# Varying a minibinder against a RapZ C-terminal domain-containing protein

The target is a RapZ C-terminal domain-containing protein from Thermodesulfobacteriota.

Target sequence: MKITLSSFGFKHQYLAADLVWDVRFLPNPFWDPVLRPLNGLQSDVAHYVLESDPGKRFLALVEPLFLFLVDAYTDQERPALTVAIGCTGGKHRSVAVVEHLSAFLRAHDRYPEVFHRDIDKE

Starting binder: GGMTVEEILERMREIAREYLKDKADDPLGAARLQYQFADLIEDEFDSMSEEDKAKVEDLIEKGKKLVEEFKEEVERRRSQ

Modelled complex:
């Protein structure tokens, strides 16, 4: 089964997928002038977002859910699982979450394709 | 979109007043205000004039003051 993880910004065109997750409940790096020009591929942004209390709590829940959903889709013989993760701009929070979940799936012998749709948009 | 810096600031003041009215007992209220202010500013940023874009750091500083005023008011109510 093919797994695709995509990041996007809600201020741009909506991105449809089998699962769409709004992560705007996570801390927004736009507030910090040092983090604002960076993106979610950079460790300082990822730590700001994912090591927060809501970030830790979200990941603790979504990681086991992802493994379950991969198995459930495989058991139904579906050709693909598509996941879209959105924040406001599609540069910080959604990118950091997708990169983390990609690393998590790789650690469990699953190799998703990753697409950061809006990471370079102004 | 299409809000000026002044309109965004007034919206931020409204949000802070609503939180004090309805959510003053929320231990995460200050963090939630900060997140909501950041999202509002980011959402409007690309549609701002160049003059207003230059004021974003000042707008963020005013937002920090509103969060601090919220914290102080919550603490004042709990000390009574």
């Amino acid at each position: 089964m093919k797994i695709t993880l995509s990041s996007f910004g809600f201020k741009h065109q909506y991105l449809a997928a089998d699962l769409v997750w709004d992560v705007r409940f996570l801390p927004n790096p736009f507030w910090d002038p040092v983090l604002r020009p960076l993106n979610g591929l950079q460790s300082d942004v990822a730590h700001y977002v994912l090591e927060s209390d809501p970030g830790k709590r979200f990941l603790a829940l979504v990681e086991p859910l992802f493994l379950f959903l991969v198995d459930a889709y495989t058991d139904q013989e579906r050709p693909a699982l598509t996941v879209a993760i959105g924040c406001t701009g599609g540069k910080h929070r959604s990118v950091a979450v997708v990169e983390h979940l990609s690393a998590f799936l790789r650690a469990h012998d699953r190799y998703p394709e990753v697409f950061h749709r809006d990471i370079d948009k102004e | 979109g299409g809000m000026t810096v002044e309109e965004i600031l007034e919206r931020m003041r409204e949000i802070a007043r609503e939180y004090l009215k309805d959510k003053a007992d929320d231990p995460l209220g200050a963090a939630r205000l900060q997140y909501q202010f950041a999202d509002l500013i980011e959402d409007e940023f690309d549609s701002m004039s160049e003059e207003d874009k230059a004021k974003v750091e000042d707008l963020i500083e005013k937002g920090k003051k509103l969060v601090e005023e919220f914290k102080e008011e919550v603490e004042r109510r709990r000390s009574q």

All structures and binding changes described here are computed predictions, not laboratory measurements.

## Helix 2 along the target's N28, F30 and W31

The first mutant carries Q34V, in binder helix 2, where the glutamine rests against the target's W31. It is predicted to diminish binding relative to the template, meaning the best design so far, which for now is the starting binder. The mutant cannot be placed reliably on the target. Valine may be too short to reach the tryptophan, and its branching suits a helix less well.

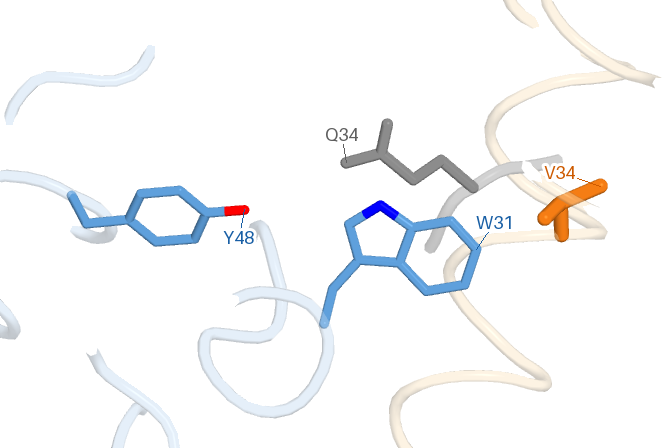
Q34V overlaid on the template's pose near target W31 and Y48, with the old side chain in gray, the new one in orange and target residues in blue. Here and below, any dashes link polar atoms that lie close in one sampled model; the description keeps to bonds found in a majority of the models.

Two turns along the helix, E42V replaces a glutamate that hydrogen bonds to target N28, lies against F30 and T88, and forms a salt bridge with R93. The mutation is computed to be strongly unfavorable. No dependable bound arrangement emerges, probably because valine can supply neither the charge nor the hydrogen bond.

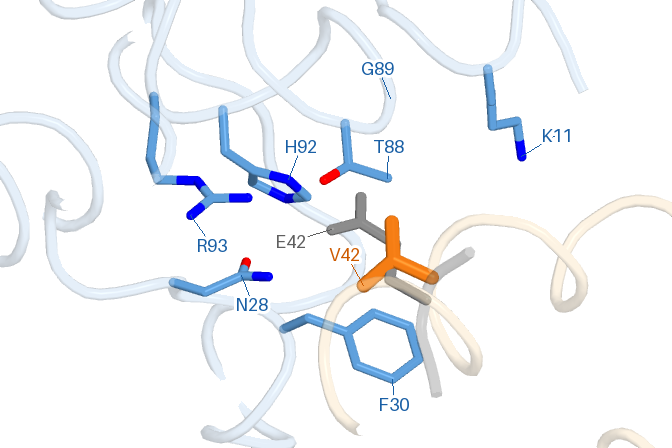
E42V among target residues including N28, F30, T88 and R93.

The next mutant combines F37V, E42G and G63N. Binder F37 sits against target W31, E42 makes the contacts just described, and G63 in helix 3 only grazes W31. Together they are predicted to diminish binding sharply, and the binder's position becomes uncertain. Losing the glutamate could be explanation enough, but the three effects cannot be separated.

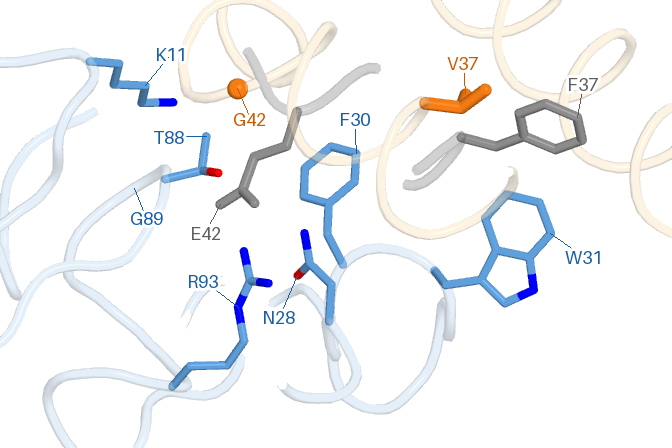
E42G and F37V overlaid on the template's pose, near target N28, F30, W31 and R93.

E42R reverses the charge of the glutamate that pairs with target R93. This is computed to be highly unfavorable, with no convincing model of the complex. Arginine is long and can hydrogen bond, but it likely repels the target's own arginine.

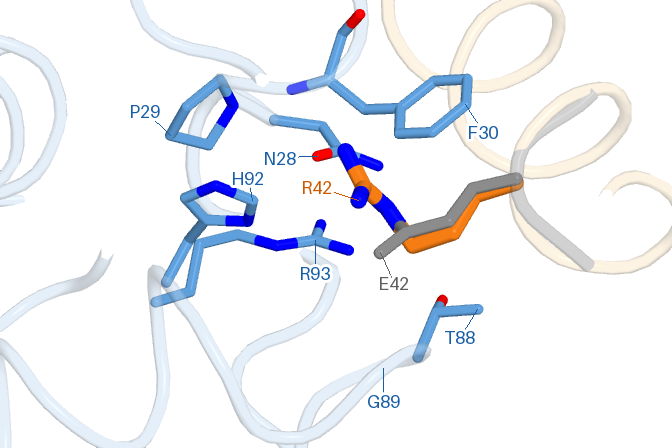
E42R superimposed on the template's pose beside target N28, F30, T88 and R93.

## Helix 3 and the early turns of helix 2

In helix 3, E57M swaps out a glutamate that forms a salt bridge with target R36. The swap is predicted to diminish binding. There is no trustworthy structure to inspect, though a neutral methionine would be expected to lose the attraction to the arginine.

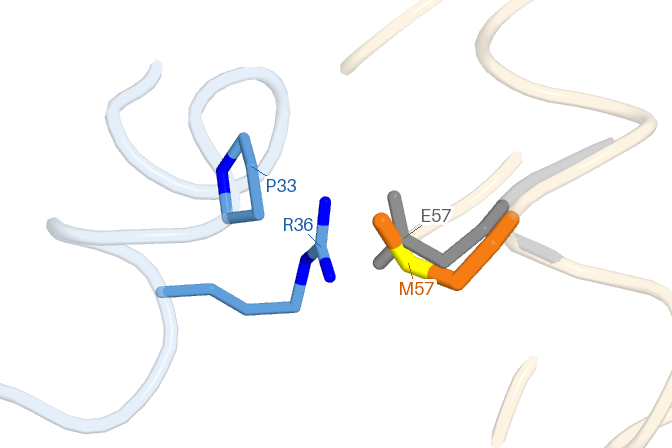
E57M overlaid on the template's pose, with target P33 and R36.

R32Y changes an arginine early in helix 2 that has no consistent contact with the target. It is predicted to boost binding, and this mutant becomes the template. The tyrosine just brushes target F25. An aromatic ring may be a better neighbor for phenylalanine than a charged group is, but so light a contact does not fully explain the gain.

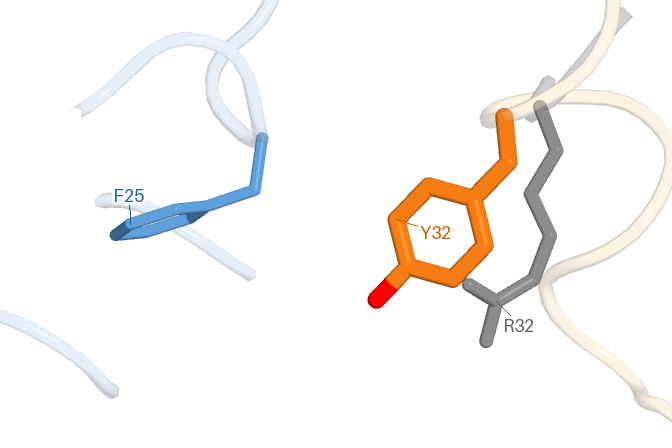
R32Y beside the target's F25.

Back in helix 3, K64Y puts a ring in place of a lysine that lies against target W31. The result is computed to be very unfavorable, and the binder has no well-defined placement. A flexible lysine can drape along a tryptophan, whereas a broad, rigid tyrosine may not fit the same space.

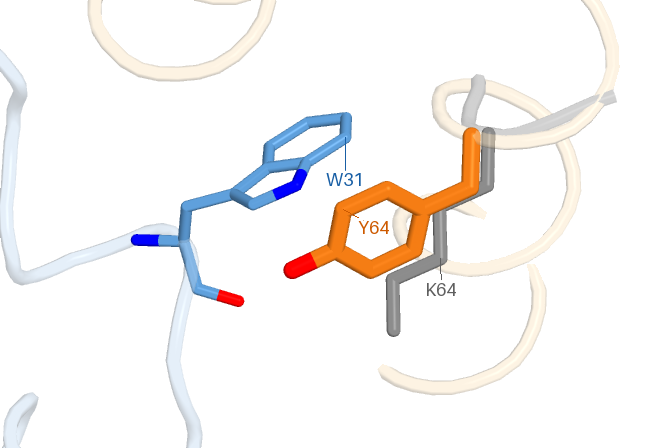
K64Y superimposed on the template's pose next to target W31.

## The middle of helix 2, facing target W31, N28 and R93

A38G removes the methyl group that the binder tucks against target N28 and W31. It is predicted to diminish binding greatly. The resulting complex is too uncertain to read, but glycine plausibly leaves a gap and loosens the helix.

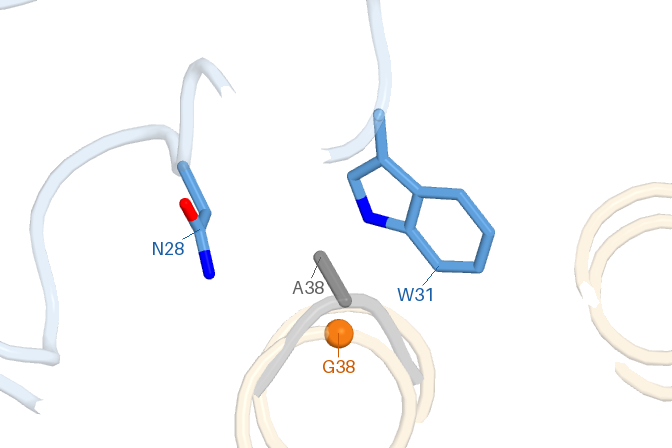
A38G with the target's N28 and W31.

With Q34K, the glutamine resting on target W31 becomes a lysine. This mutant is computed to be strongly unfavorable and yields no reliable binding geometry. Lysine has ample reach, so the position probably depends on more than length, perhaps on the neutral amide.

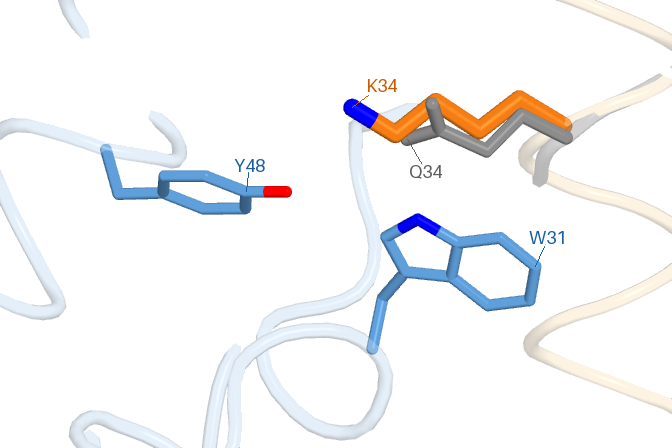
Q34K overlaid on the template's pose near target W31 and Y48.

E42R comes up again, now on the template containing Y32, replacing the glutamate that contacts target N28, F30, T88 and R93. Once more it is predicted to diminish binding severely, leaving the binder without a clear position. The tyrosine apparently cannot offset the reversed charge.

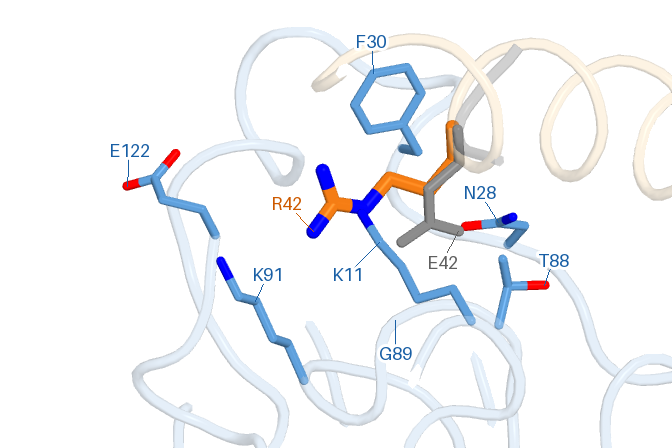
E42R amid target residues including K11, N28, F30, T88 and E122.

D39N turns an acid into an amide of nearly the same shape. In the template, this aspartate hydrogen bonds to target N28 and T88 and forms a salt bridge with R93. The mutation is predicted to boost binding greatly and joins R32Y in the template.

The asparagine hydrogen bonds to the target's N28 and R93 and to the backbone of R24. Other binder residues shift too: L28 meets target D53, Q34 gains a hydrogen bond to target W31, and Y35 trades contact with target F25 and L26 for P54. The likely reason is that an amide can both donate and accept hydrogen bonds, while a charged aspartate only accepts. That would let it engage a backbone carbonyl, which seems to outweigh the lost salt bridge.

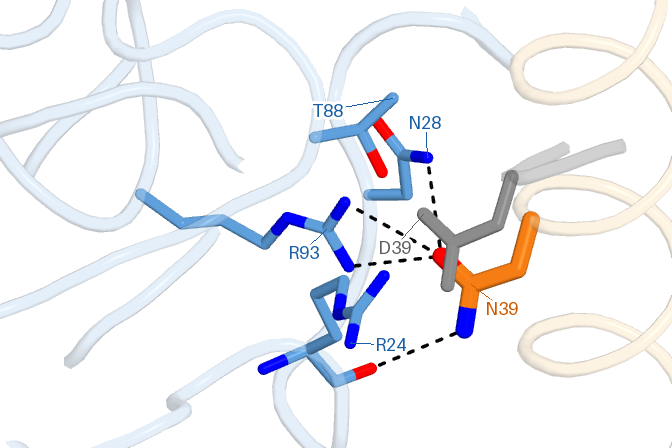
D39N surrounded by target R24, N28, T88 and R93.

Q34D shortens and charges the glutamine that now both touches and hydrogen bonds to target W31. It is computed to be highly unfavorable, with no credible bound structure. A hydrophobic, a basic and an acidic replacement have each fallen short, suggesting that glutamine's combination of reach and uncharged polarity matters.

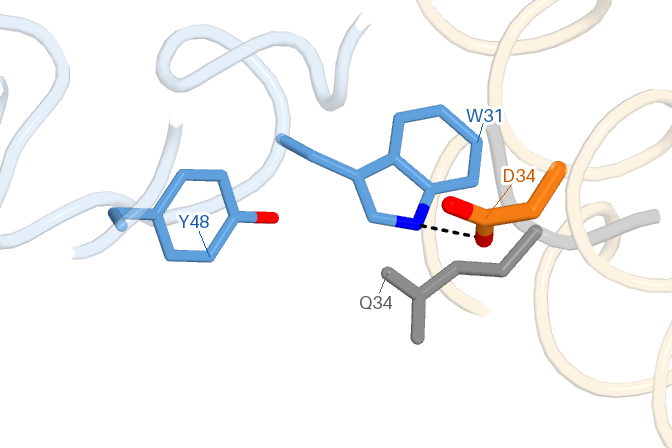
Q34D next to the target's W31 and Y48.

## Around the target's F25 and P54

Y35A, D43E and V56L arrive in one mutant. Binder Y35 lies against target P27 and P54, D43 hydrogen bonds to target T88, and V56 in helix 3 scarcely reaches target F30. The combination is computed to be favorable, and all three mutations enter the template.

A35 lightly skims the target loop from R24 to N28, E43 forms a salt bridge with target R24, and L56 settles against target F30. Binder L28 and A31 also gain contact with target P54, and Y32 presses more fully on target F25. The alanine may let the helix draw closer, while the longer glutamate and leucine may reach their partners more easily. No single mutation can be given the credit.

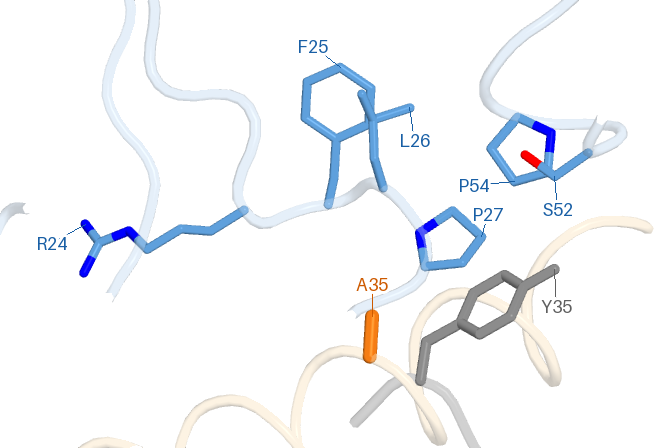
Y35A with target residues including R24, F25, L26, P27 and P54.

Y32F removes the hydroxyl from the ring that rests on target F25 and P54. Predicted binding is essentially unchanged, so the template keeps tyrosine. Phenylalanine makes the same contacts, which implies that the ring does the work.

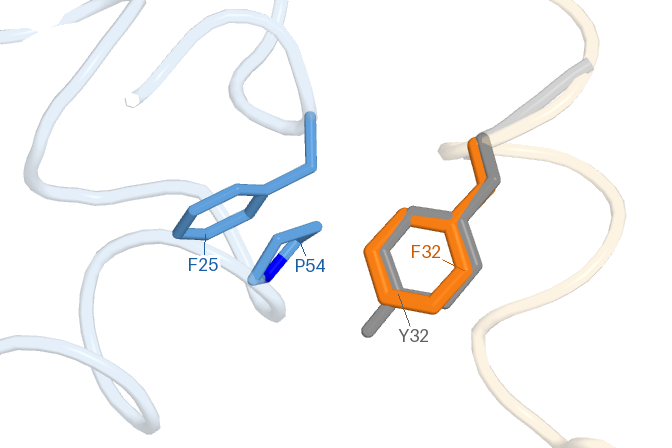
Y32F alongside target F25 and P54.

A35M puts a long side chain where alanine skims the target's R24 to N28 loop. This is predicted to diminish binding sharply. Methionine sits against target F25 and L26, and binder L56 picks up target R36, but binder L28 loses target D53 and P54, and A31 loses P54 too. The methionine seems to make its own contacts at its neighbors' expense. Size alone may not be the cause, since earlier templates accommodate tyrosine here.

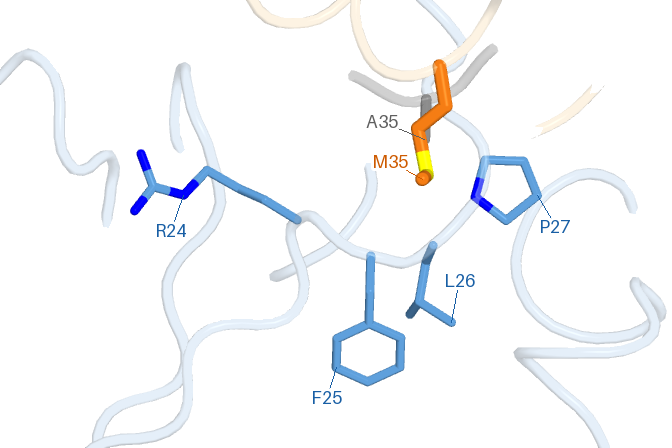
A35M beside target R24, F25, L26 and P27.

## Both helices around the target's F30 and W31

Another mutant combines Y32R, E57L and K64L. In the template, Y32 touches target F25 and P54, E57 pairs with target R36, and K64 lies along target W31. The set is computed to be strongly unfavorable.

Neither R32 nor L64 keeps a consistent contact, and L57 only grazes target R36. Binder Q34 and I60 no longer pack against target W31, and L56 leaves target F30, although I41 gains W31 and E42 hydrogen bonds to the backbone of target G89. Giving up the ring and the salt bridge probably contributes, in line with the single mutants at binder positions 32 and 57. The share due to K64L is unknown.

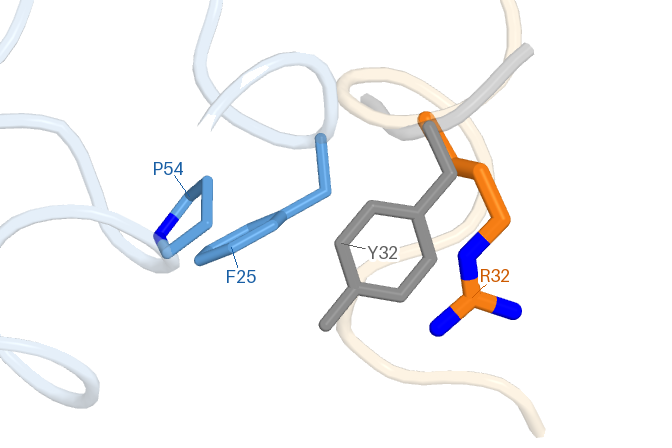
Y32R with the target's F25 and P54.

K64M exchanges the lysine on target W31 for an uncharged chain of similar shape. The effect is computed to be about neutral, and the template retains lysine. Methionine rests on the same tryptophan, suggesting that a slender, flexible chain matters more here than a positive charge. That would also fit the earlier result with tyrosine.

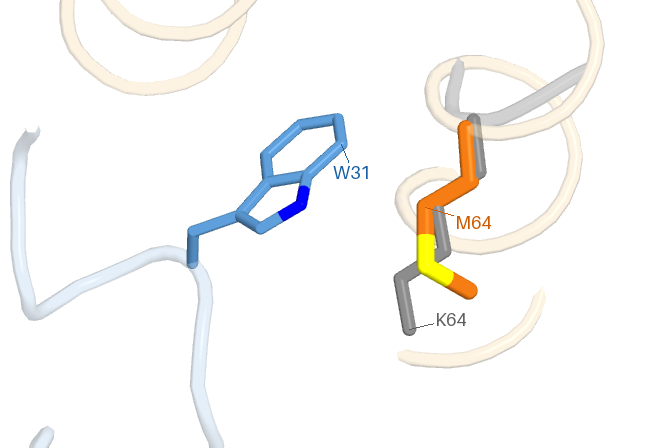
K64M beside the target's W31.

A38L, F45K and L56K together alter the alanine against target N28 and W31 and the phenylalanine and leucine against target F30. They are predicted to diminish binding greatly, and no reliable complex results. Leucine may crowd the alanine's niche, and the lysines bring charge to a hydrophobic patch, but either or both could be responsible.

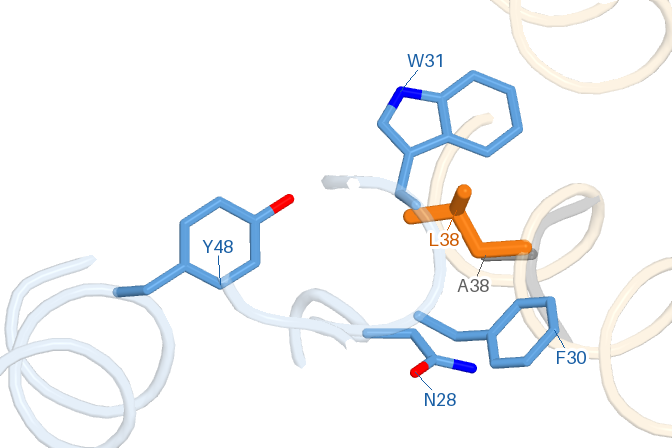
A38L overlaid on the template's pose, with target N28, F30, W31 and Y48.

E42F places an aromatic ring where glutamate touches target F30 and T88 and bonds with N28 and R93. It is computed to be very unfavorable, with the binder's placement unresolved. Any packing a ring could offer the target's F30 presumably cannot replace the hydrogen bond and salt bridge.

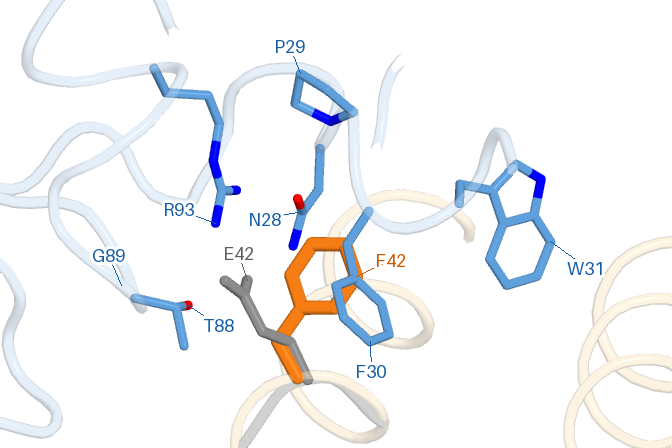
E42F superimposed on the template's pose near target N28, F30, T88 and R93.

## The whole interface

The best design in the series carries R32Y, Y35A, D39N, D43E and V56L. Together these are predicted to boost binding greatly over the start, and the interface is modelled with confidence.

Final binder: GGMTVEEILERMREIAREYLKDKADDPLGAAYLQAQFANLIEEEFDSMSEEDKAKLEDLIEKGKKLVEEFKEEVERRRSQ

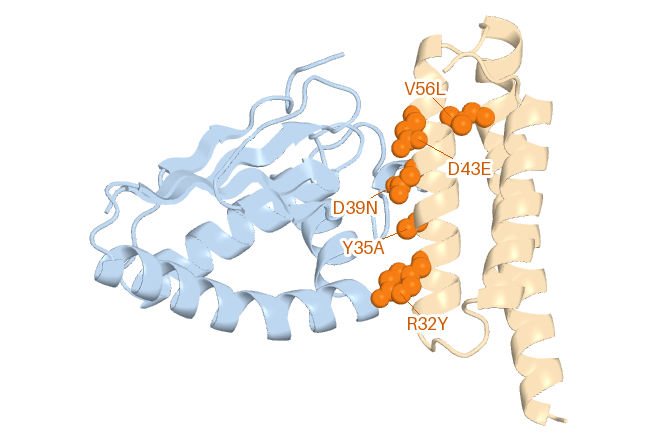
The final complex, with the target in pale blue, the binder in pale orange and side chains that differ from the start as orange spheres.

The predictions favor a binder that wraps the target's F30 and W31. Binder Q34, F37, A38, I60 and K64 surround the tryptophan, while I41, F45 and L56 give the phenylalanine a hydrophobic surface. Among the residues tried, position 34 prefers glutamine, 38 prefers alanine, and 64 takes a flexible, unbranched chain such as lysine or methionine.

Facing the target's N28 and R93, they favor glutamate at binder position 42 but a neutral asparagine at 39. Binder acids at 43, 46 and 57 pair with target R24, K11 and R36 respectively, though only 57 is tested alone. Toward target F25 and P54, the preferred arrangement is an aromatic ring at 32 with alanine at 35, alongside close packing by binder L28 and A31.

The predictions argue against giving up the binder's Q34, E42 or E57, and against glycine at 38, methionine at 35 or tyrosine at 64. Extra bulk at 38 and lysines facing target F30 also look risky, although they are tested only in combination.